# Mutations in a nanobody against Desulfonatronum tRNA 2-thiouridine synthesizing protein A

A methionine set between two prolines marks the site studied on tRNA 2-thiouridine synthesizing protein A from Desulfonatronum. The binder was a 113-residue nanobody, numbered here sequentially along its chain. All structures and changes in binding were computed, and none was measured.

Target sequence: MEILTMETRTMQETHPSEWEFDEEFDGGEETCGRVIINLYTYLLPMPPGTKVLLISKDPAAHIEFPAWCRMTKNTLLDKRHPYYLIEYKPELKKE

Starting nanobody: QVQLVESGGGLVQPGRSLRLSCAASGYISSTSPRAWYRQAPGKQRELVASILKSLMTRYADSVKGRFTISRDNGKNTVYLQMNSLKPEDTAVYYCNVIGTNYWGQGTQVTVSS

Here is the predicted structure of the unmutated complex.
């Protein structure tokens, strides 16, 4: 379904300019569930503290990604749908 | 389209050093995040080290203090300096562009008396 109610030229120009991040992850219009799986896999090899600009246009994103961050202990630094600024904080693994 | 070529592997005695290189070519940003993985016979492939454009790094606990990942963006090349090698470092080492299915062919490192 196209965005018929918003008229054209809905300007999601960019994220706030003061956001600093290391990597960008474009989830596009995929469902939050799919994006979460792919984002988790993407982050696994990353250094702790990596800041990712997540882009997700799923209407549920404003609920799902904050919840995911709380569950996984990653830090949601800021959000402005469709943009979510996340700091990767992998749990320290005891060997 | 994108090629990753590892080099620098070999057979060395314990305690010695090797330096692996991974040169990238094709349509790939020289600033993409990079990783080294290794796989010993009968084991799962494991992360050894990763490095971001910002030069932030991550190391597996088993190699911290002995291995150093670095990059030369002008040459689109990533390196793994491996010091104080142990027999348990024996594996095929692969480089990868993080977030992609681009992998090198692998280079064998064998540490044995």
């Amino acid at each position: 379904m196209e965005i018929l109610t918003m008229e054209t030229r809905t300007m999601q120009e960019t994220h706030p300019s003061e956001w600093e991040f290391d990597e960008e992850f474009d989830g596009g219009e995929e469902t939050c569930g799919r994006v979460i799986i792919n984002l988790y896999t993407y982050l696994l090899p990353m250094p702790p503290g990596t800041k990712v600009l997540l882009i997700s246009k799923d209407p549920a994103a404003h609920i799902e990604f904050p919840a995911w961050c709380r569950m996984t202990k990653n830090t949601l630094l800021d959000k402005r749908h469709p943009y979510y600024l996340i700091e990767y904080k992998p749990e320290l693994k005891k060997e | 389209q994108v090629q990753l070529v590892e080099s620098g592997g070999g057979l060395v005695q314990p305690g010695r050093s090797l330096r692996l290189s991974c040169a990238a070519s094709g349509y790939i940003s020289s600033t993409s995040p990079r990783a080294w993985y290794r796989q010993a016979p009968g084991k799962q492939r494991e992360l050894v080290a990763s490095i971001l454009k910002s030069l932030m790094t991550r190391y597996a606990d088993s190699v911290k203090g002995r291995f150093t990942i670095s990059r030369d963006n002008g040459k689109n090349t990533v390196y793994l300096q491996m010091n104080s090698l142990k027999p348990e470092d024996t594996a095929v080492y692969y480089c990868n562009v993080i977030g992609t299915n681009y992998w090198g062919q692998g280079t064998q490192v064998t540490v044995s008396s």

The methionine, target Met46, lay in a loop with Pro45, Pro47 and Pro48. Nearby on the target were the helical Tyr42, the strand residues Gly49 and Thr50, and an acidic stretch of Asp22, Glu23 and Glu24. Each design was made from the running best and compared with it.

## Leu52 to Tyr

Binder Leu52, in CDR2, packed against target Asp22, Pro47 and Thr50. With Tyr in its place, predicted binding was far weaker. The complex could not be modelled reliably, perhaps because a long, rigid ring did not fit the space that held leucine.

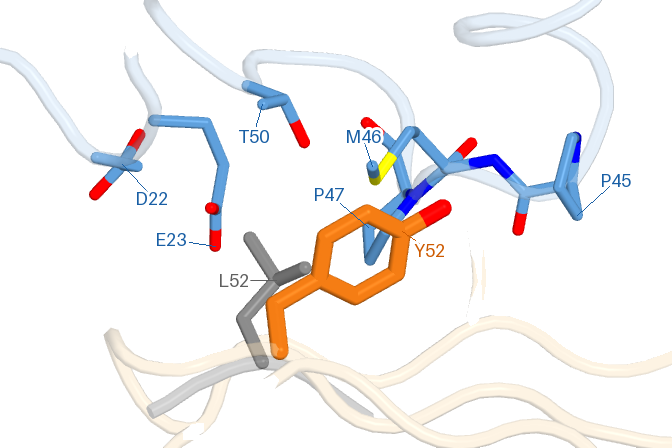
Leu52 (gray) to Tyr (orange), overlaid on the earlier pose, with target residues in blue, including Asp22, Pro47 and Thr50. These views use one predicted model apiece and draw its polar contacts as dashes; only those that persist from model to model count as bonds in the text.

## Pro33 to Lys

In CDR1, binder Pro33 rested against target Glu23 and Met46. Mutation to Lys sharply decreased predicted affinity and left the binding mode uncertain. Although lysine could in principle pair with Glu23, the compact ring and backbone restraint of proline may have mattered more.

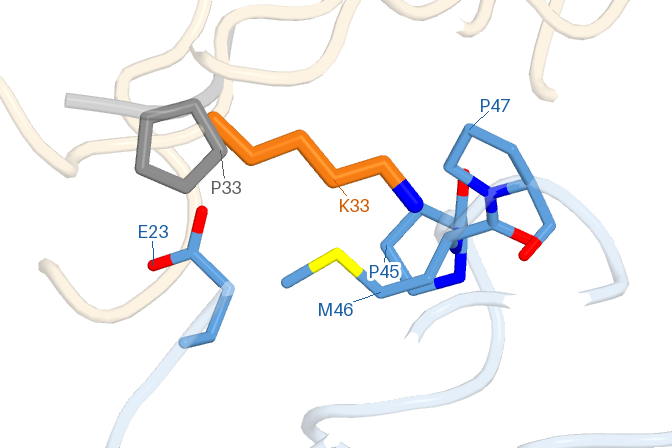
Pro33 to Lys, overlaid on the earlier pose, near target Glu23 and Met46.

## Ser50 to Phe

Binder Ser50, in CDR2, formed a hydrogen bond to the backbone of target Pro45. The Phe design was predicted to bind much worse, and no dependable pose emerged. Phenylalanine has no hydroxyl to offer and probably crowded the target loop.

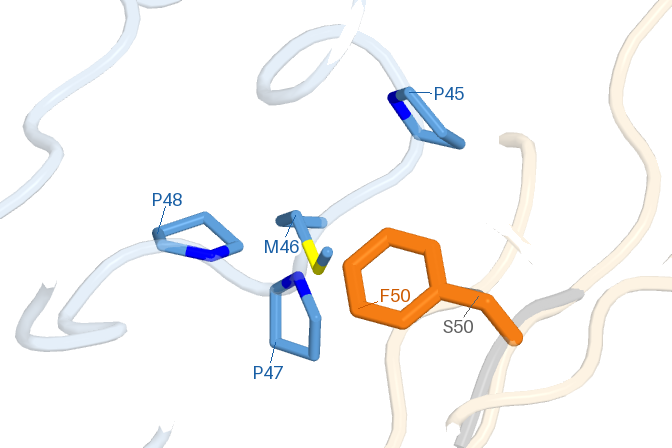
Ser50 to Phe, overlaid on the earlier pose, beside target Pro45 to Pro48.

## Ser50 to Asn

The same serine, bonded to the target Pro45 backbone, was changed to Asn. Predicted affinity was far lower, with no trustworthy placement of the nanobody. An amide can donate a hydrogen bond, so size or geometry was the likelier problem.

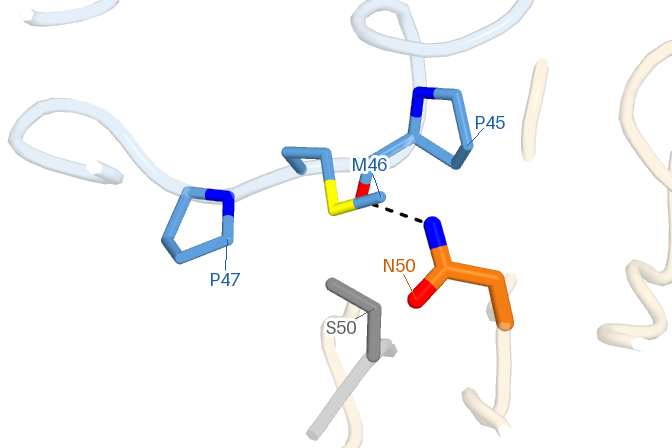
Ser50 to Asn beside target Pro45, Met46 and Pro47.

## Arg58 to Glu

Binder Arg58, in CDR2, hydrogen-bonded to the backbone of target Leu44 and Met46 and lay against Met46, Pro47 and Pro48. Glu at this position greatly weakened predicted binding, and the pose was unresolved. A carboxylate cannot donate hydrogen bonds and would probably be unfavorable near backbone carbonyls.

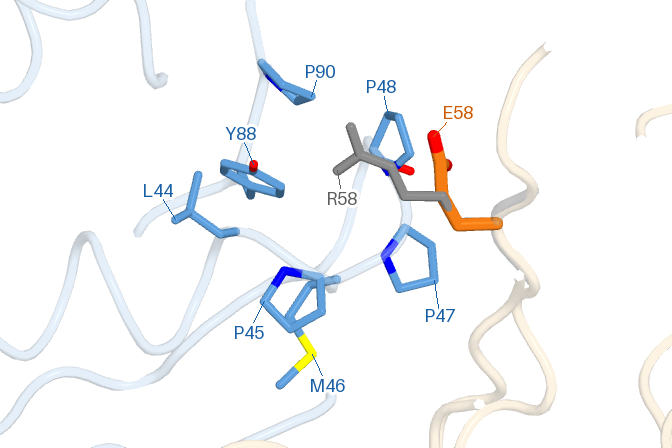
Arg58 to Glu, overlaid on the earlier pose, with target Leu44 to Pro48.

## Thr57 to Trp

Binder Thr57, in CDR2, only grazed target Pro47. Predicted affinity decreased steeply on mutation to Trp. The tryptophan made the same marginal contact, so the contacts did not explain the loss.

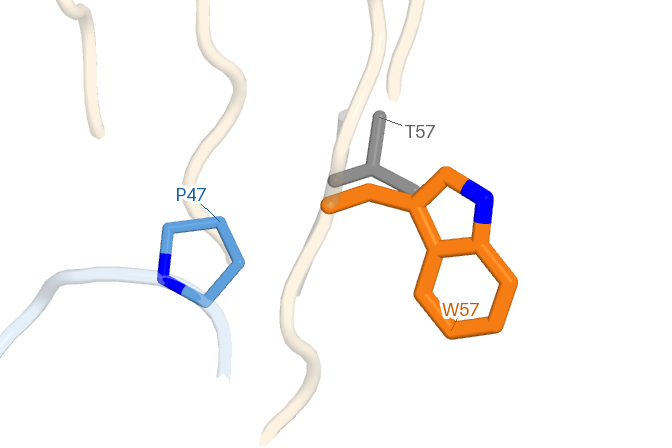
Thr57 to Trp near target Pro47.

## Pro33 to Val

Val replaced the binder proline that contacted target Glu23 and Met46. The design was predicted to bind far worse and gave no reliable complex. As a small nonpolar residue fared poorly along with lysine, the position appeared to depend on proline's particular shape or rigidity.

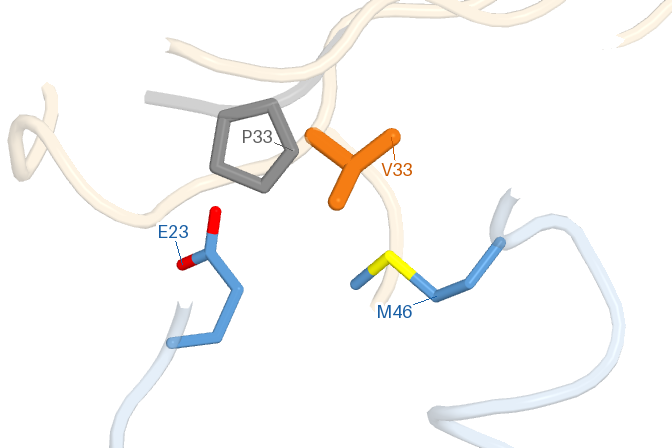
Pro33 to Val, overlaid on the earlier pose, with target Glu23 and Met46.

## Ser50 to Gln

Binder Ser50, the hydrogen-bond partner of the target Pro45 backbone, was mutated to Gln. Predicted binding was much weaker, and the docking remained uncertain. Phe, Asn and Gln are all larger than serine, which suggested that there was little spare room here.

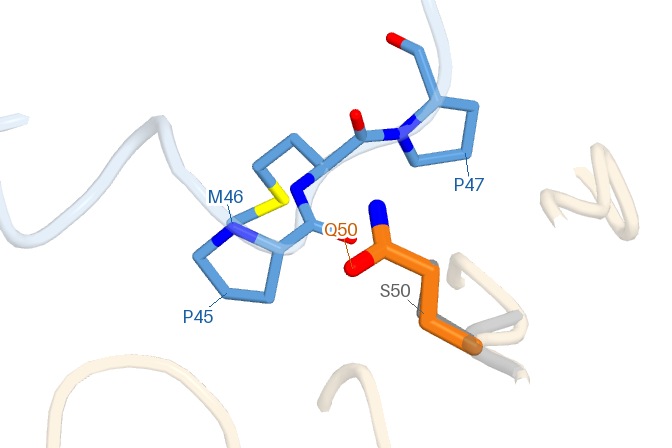
Ser50 to Gln, overlaid on the earlier pose, beside target Pro45, Met46 and Pro47.

## Ile98 to Arg

In CDR3, binder Ile98 sat against target Tyr42, Pro45 and Met46. Mutation to Arg brought a large decrease in predicted affinity, without a credible pose. This largely nonpolar patch probably offered nothing to compensate for stripping water from a charged group.

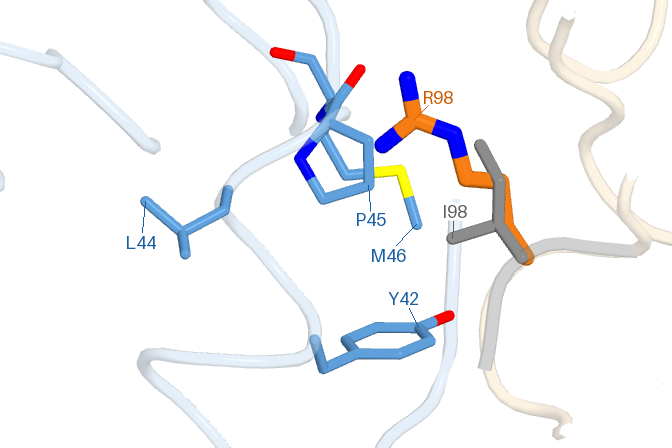
Ile98 to Arg, overlaid on the earlier pose, with target Tyr42, Pro45 and Met46.

## Arg58 to His

His replaced binder Arg58, which had reached the backbone of target Leu44 and Met46 and lined the proline-rich loop. Predicted affinity was much lower, and no interface could be assigned with confidence. The ring may have occupied space without reproducing arginine's hydrogen bonds.

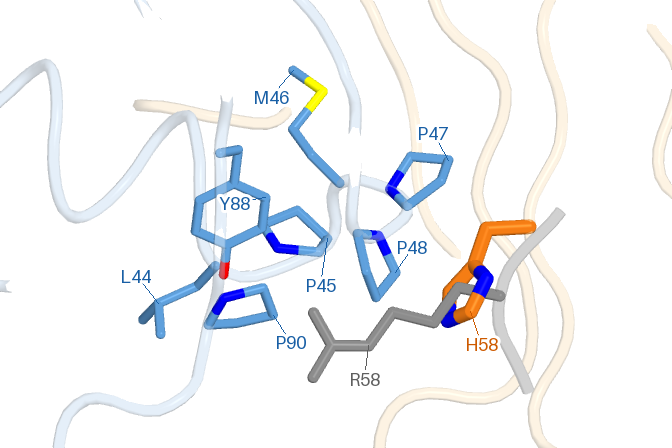
Arg58 to His beside target Leu44 to Pro48.

## Arg58 to Tyr

The same arginine, with its backbone hydrogen bonds and contacts along target Met46 to Pro48, was mutated to Tyr. Predicted binding was weaker, though by less than with Glu or His. Tyrosine kept only the packing against Pro47, which apparently did not repay the cost of accommodating a ring.

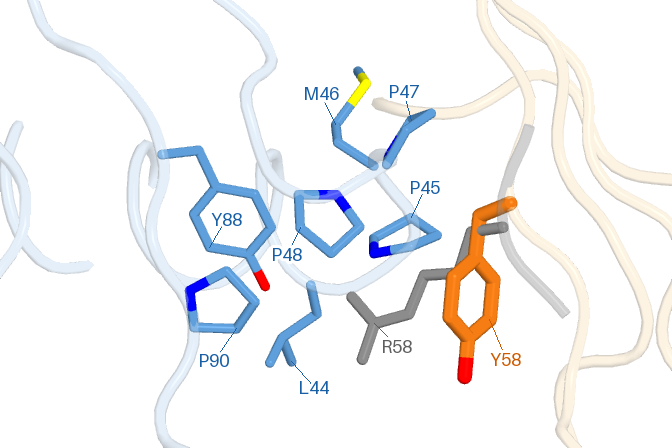
Arg58 to Tyr with target Leu44 to Pro48.

## Arg58 to Ile

Ile was placed at binder position 58, where arginine had bonded to target Leu44 and Met46 and packed along the loop. The design was predicted to bind far worse and had no well-defined pose. Branched, nonpolar bulk seemed poorly suited to a spot facing polar backbone groups.

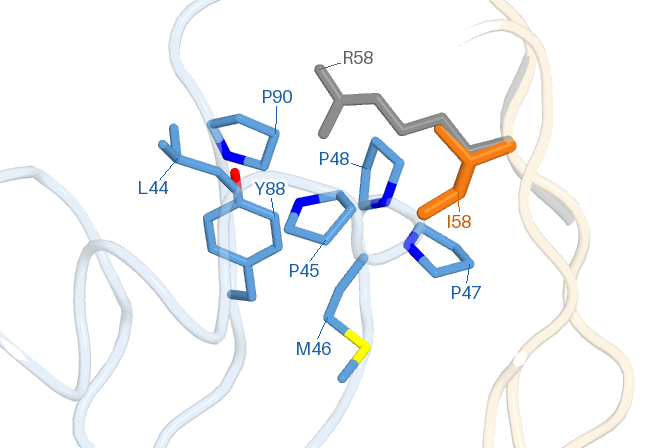
Arg58 to Ile, overlaid on the earlier pose, with target Leu44 to Pro48.

## Ser54 to Asp

Binder Ser54, in CDR2, made only slight contact with target Asp22. With Asp, predicted affinity decreased greatly and the complex became uncertain. Repulsion between the new carboxylate and the target's acidic stretch was a plausible contributor.

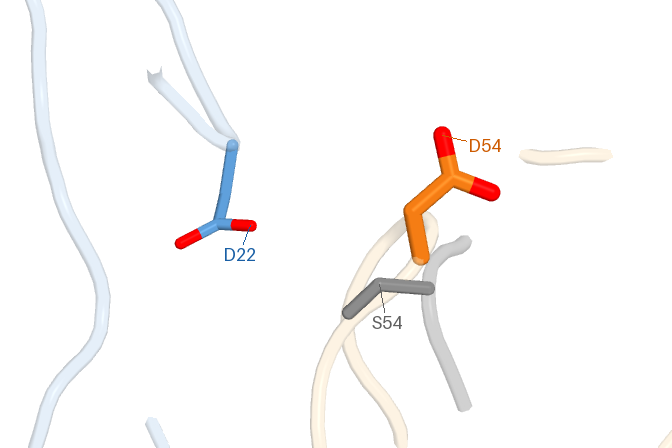
Ser54 to Asp, overlaid on the earlier pose, near target Asp22.

## Met56 to Lys

Binder Met56, in CDR2, lay against target Pro47 and Gly49. Mutation to Lys increased predicted affinity, and this design became the running best.

Lys56 kept the Pro47 contact, packed against target Asp22 and formed a salt bridge with it, and hydrogen-bonded to the Gly49 backbone. Elsewhere, binder Leu52 gained contact with Met46, the backbone of binder Lys53 hydrogen-bonded to Glu23, and binder Ser54 hydrogen-bonded to Asp22. Lysine probably suited the position because its hydrocarbon stem could pack like methionine while its charge complemented the acidic stretch.

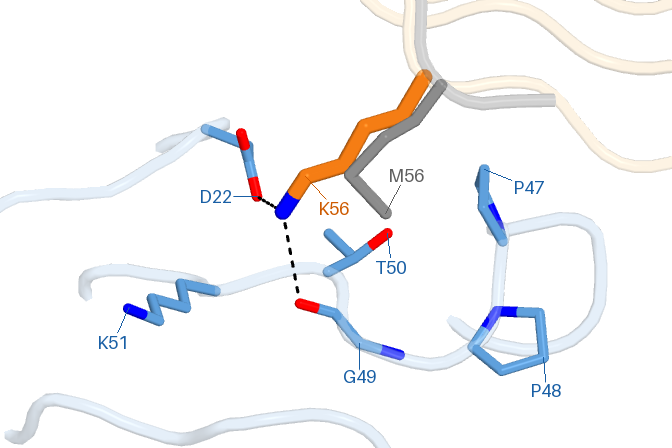
Met56 to Lys with target Asp22, Pro47, Gly49 and Thr50.

## Arg58 to Gly

In the Lys56 design, binder Arg58 still bonded to the backbone of target Leu44 and Met46 and packed against Met46 and Pro47. With Gly there, predicted binding was stronger. The design carrying both mutations became the running best.

Gly58 hardly reached Pro47, but other contacts shifted. Binder Lys53 gained a salt bridge with target Glu24, Ser54 a backbone-to-backbone hydrogen bond with Asp22, and Lys56 contact with Thr50. Lys56 lost its Asp22 salt bridge and Gly49 hydrogen bond, and binder Ile98 lost contact with Met46.

Removing the side chain may have let CDR2 settle differently along the acidic stretch, whereas Glu, His, Tyr and Ile kept bulk that could not bond as arginine had. Those were tested only with Met56, however, and Gly only with Lys56, so the benefit may have depended on the lysine.

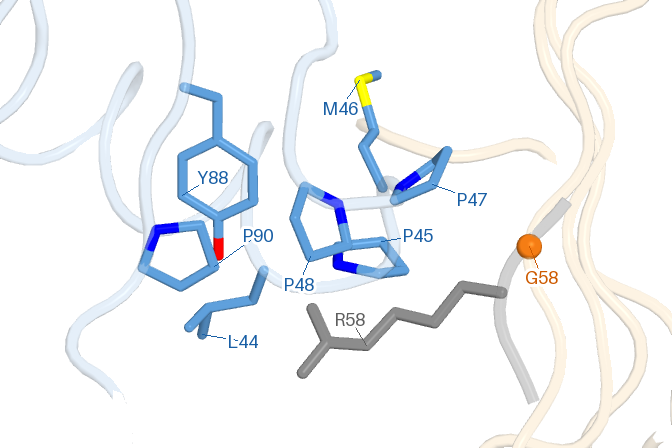
Arg58 to Gly beside target Leu44 to Pro48.

## Leu52 to Trp

In the running best, binder Leu52 touched target Asp22, Glu23, Met46, Pro47 and Thr50. Predicted affinity was far lower with Trp.

The indole reached Tyr42 and Pro45 and kept Glu23, Met46 and Pro47, but left Asp22 and Thr50. Although binder Ser54 gained hydrogen bonds to Glu23, binder Pro33 lost its packing against Glu23 and Met46, and Lys53 lost the Glu24 salt bridge. Together with the Tyr design, this suggested that large aromatic rings here displaced neighboring contacts.

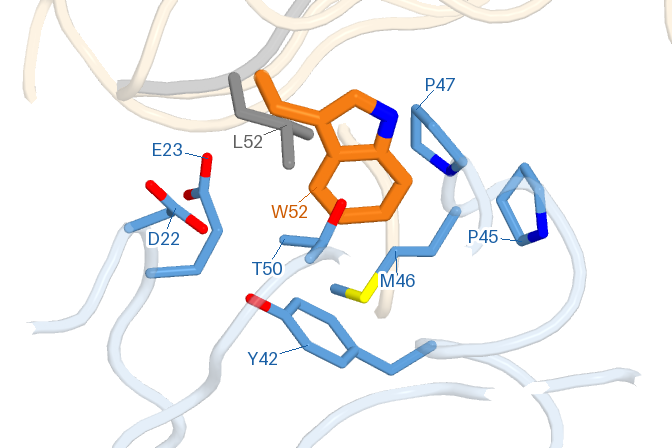
Leu52 to Trp with target Asp22, Glu23, Tyr42, Pro45 to Pro47 and Thr50.

## Ser54 to Leu

Binder Ser54 now packed against target Asp22 and hydrogen-bonded to it through both side chain and backbone. The Leu design was predicted to bind much worse and could not be placed reliably. Like aspartate, leucine is larger than serine and lacks its hydroxyl, which pointed to a preference for a small hydrogen-bond donor.

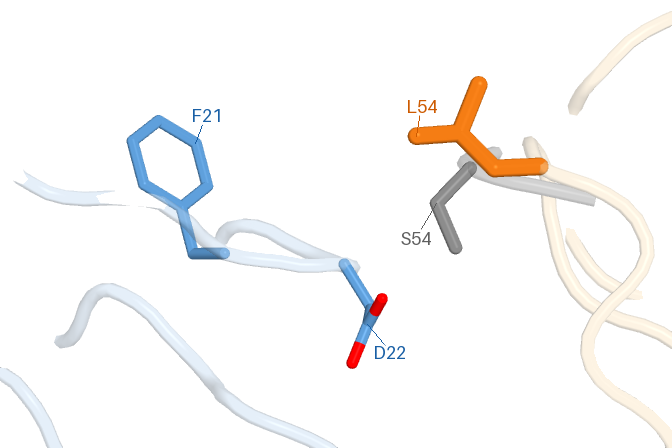
Ser54 to Leu, overlaid on the earlier pose, near target Phe21 and Asp22.

## The best design and the preferences of the site

The overall best design carried Met56 to Lys and Arg58 to Gly. It was predicted to bind far better than the starting nanobody, and its interface was modelled with confidence.

Final nanobody: QVQLVESGGGLVQPGRSLRLSCAASGYISSTSPRAWYRQAPGKQRELVASILKSLKTGYADSVKGRFTISRDNGKNTVYLQMNSLKPEDTAVYYCNVIGTNYWGQGTQVTVSS

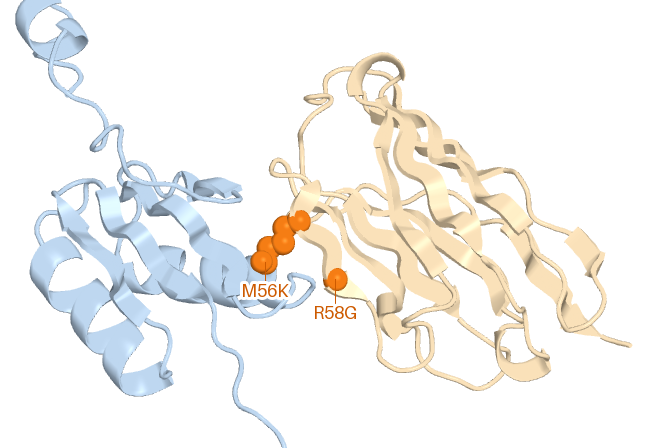
The final complex, with the target in pale blue, the binder in pale orange and the mutated positions, Lys56 and Gly58, as orange spheres.

Over the target's nonpolar surface, the predictions favored compact nonpolar side chains. Binder Pro33 met Glu23, Tyr42 and Met46, Ile98 covered Tyr42 and Pro45, and framework Leu47, never mutated, touched Pro45. Leu52 spanned the gap between the Met46 loop and the acidic stretch.

For polar contacts, the predictions favored small hydroxyl groups and positive charge. Binder Ser50 bonded to the Pro45 backbone and Ser54 to Asp22, while Lys53, also untested, engaged Glu23 and Glu24. Lys was preferred to Met at position 56, where it lay against Asp22, Pro47 and Thr50 even without its salt bridge. Alongside it, Gly was preferred to Arg at position 58.

The predictions argued against replacing Pro33, enlarging Ser50 or Ser54, or putting large aromatics at positions 52 and 57. They also disfavored acidic residues at 54 and 58, rings or branched bulk at 58, and arginine on the nonpolar patch covered by Ile98.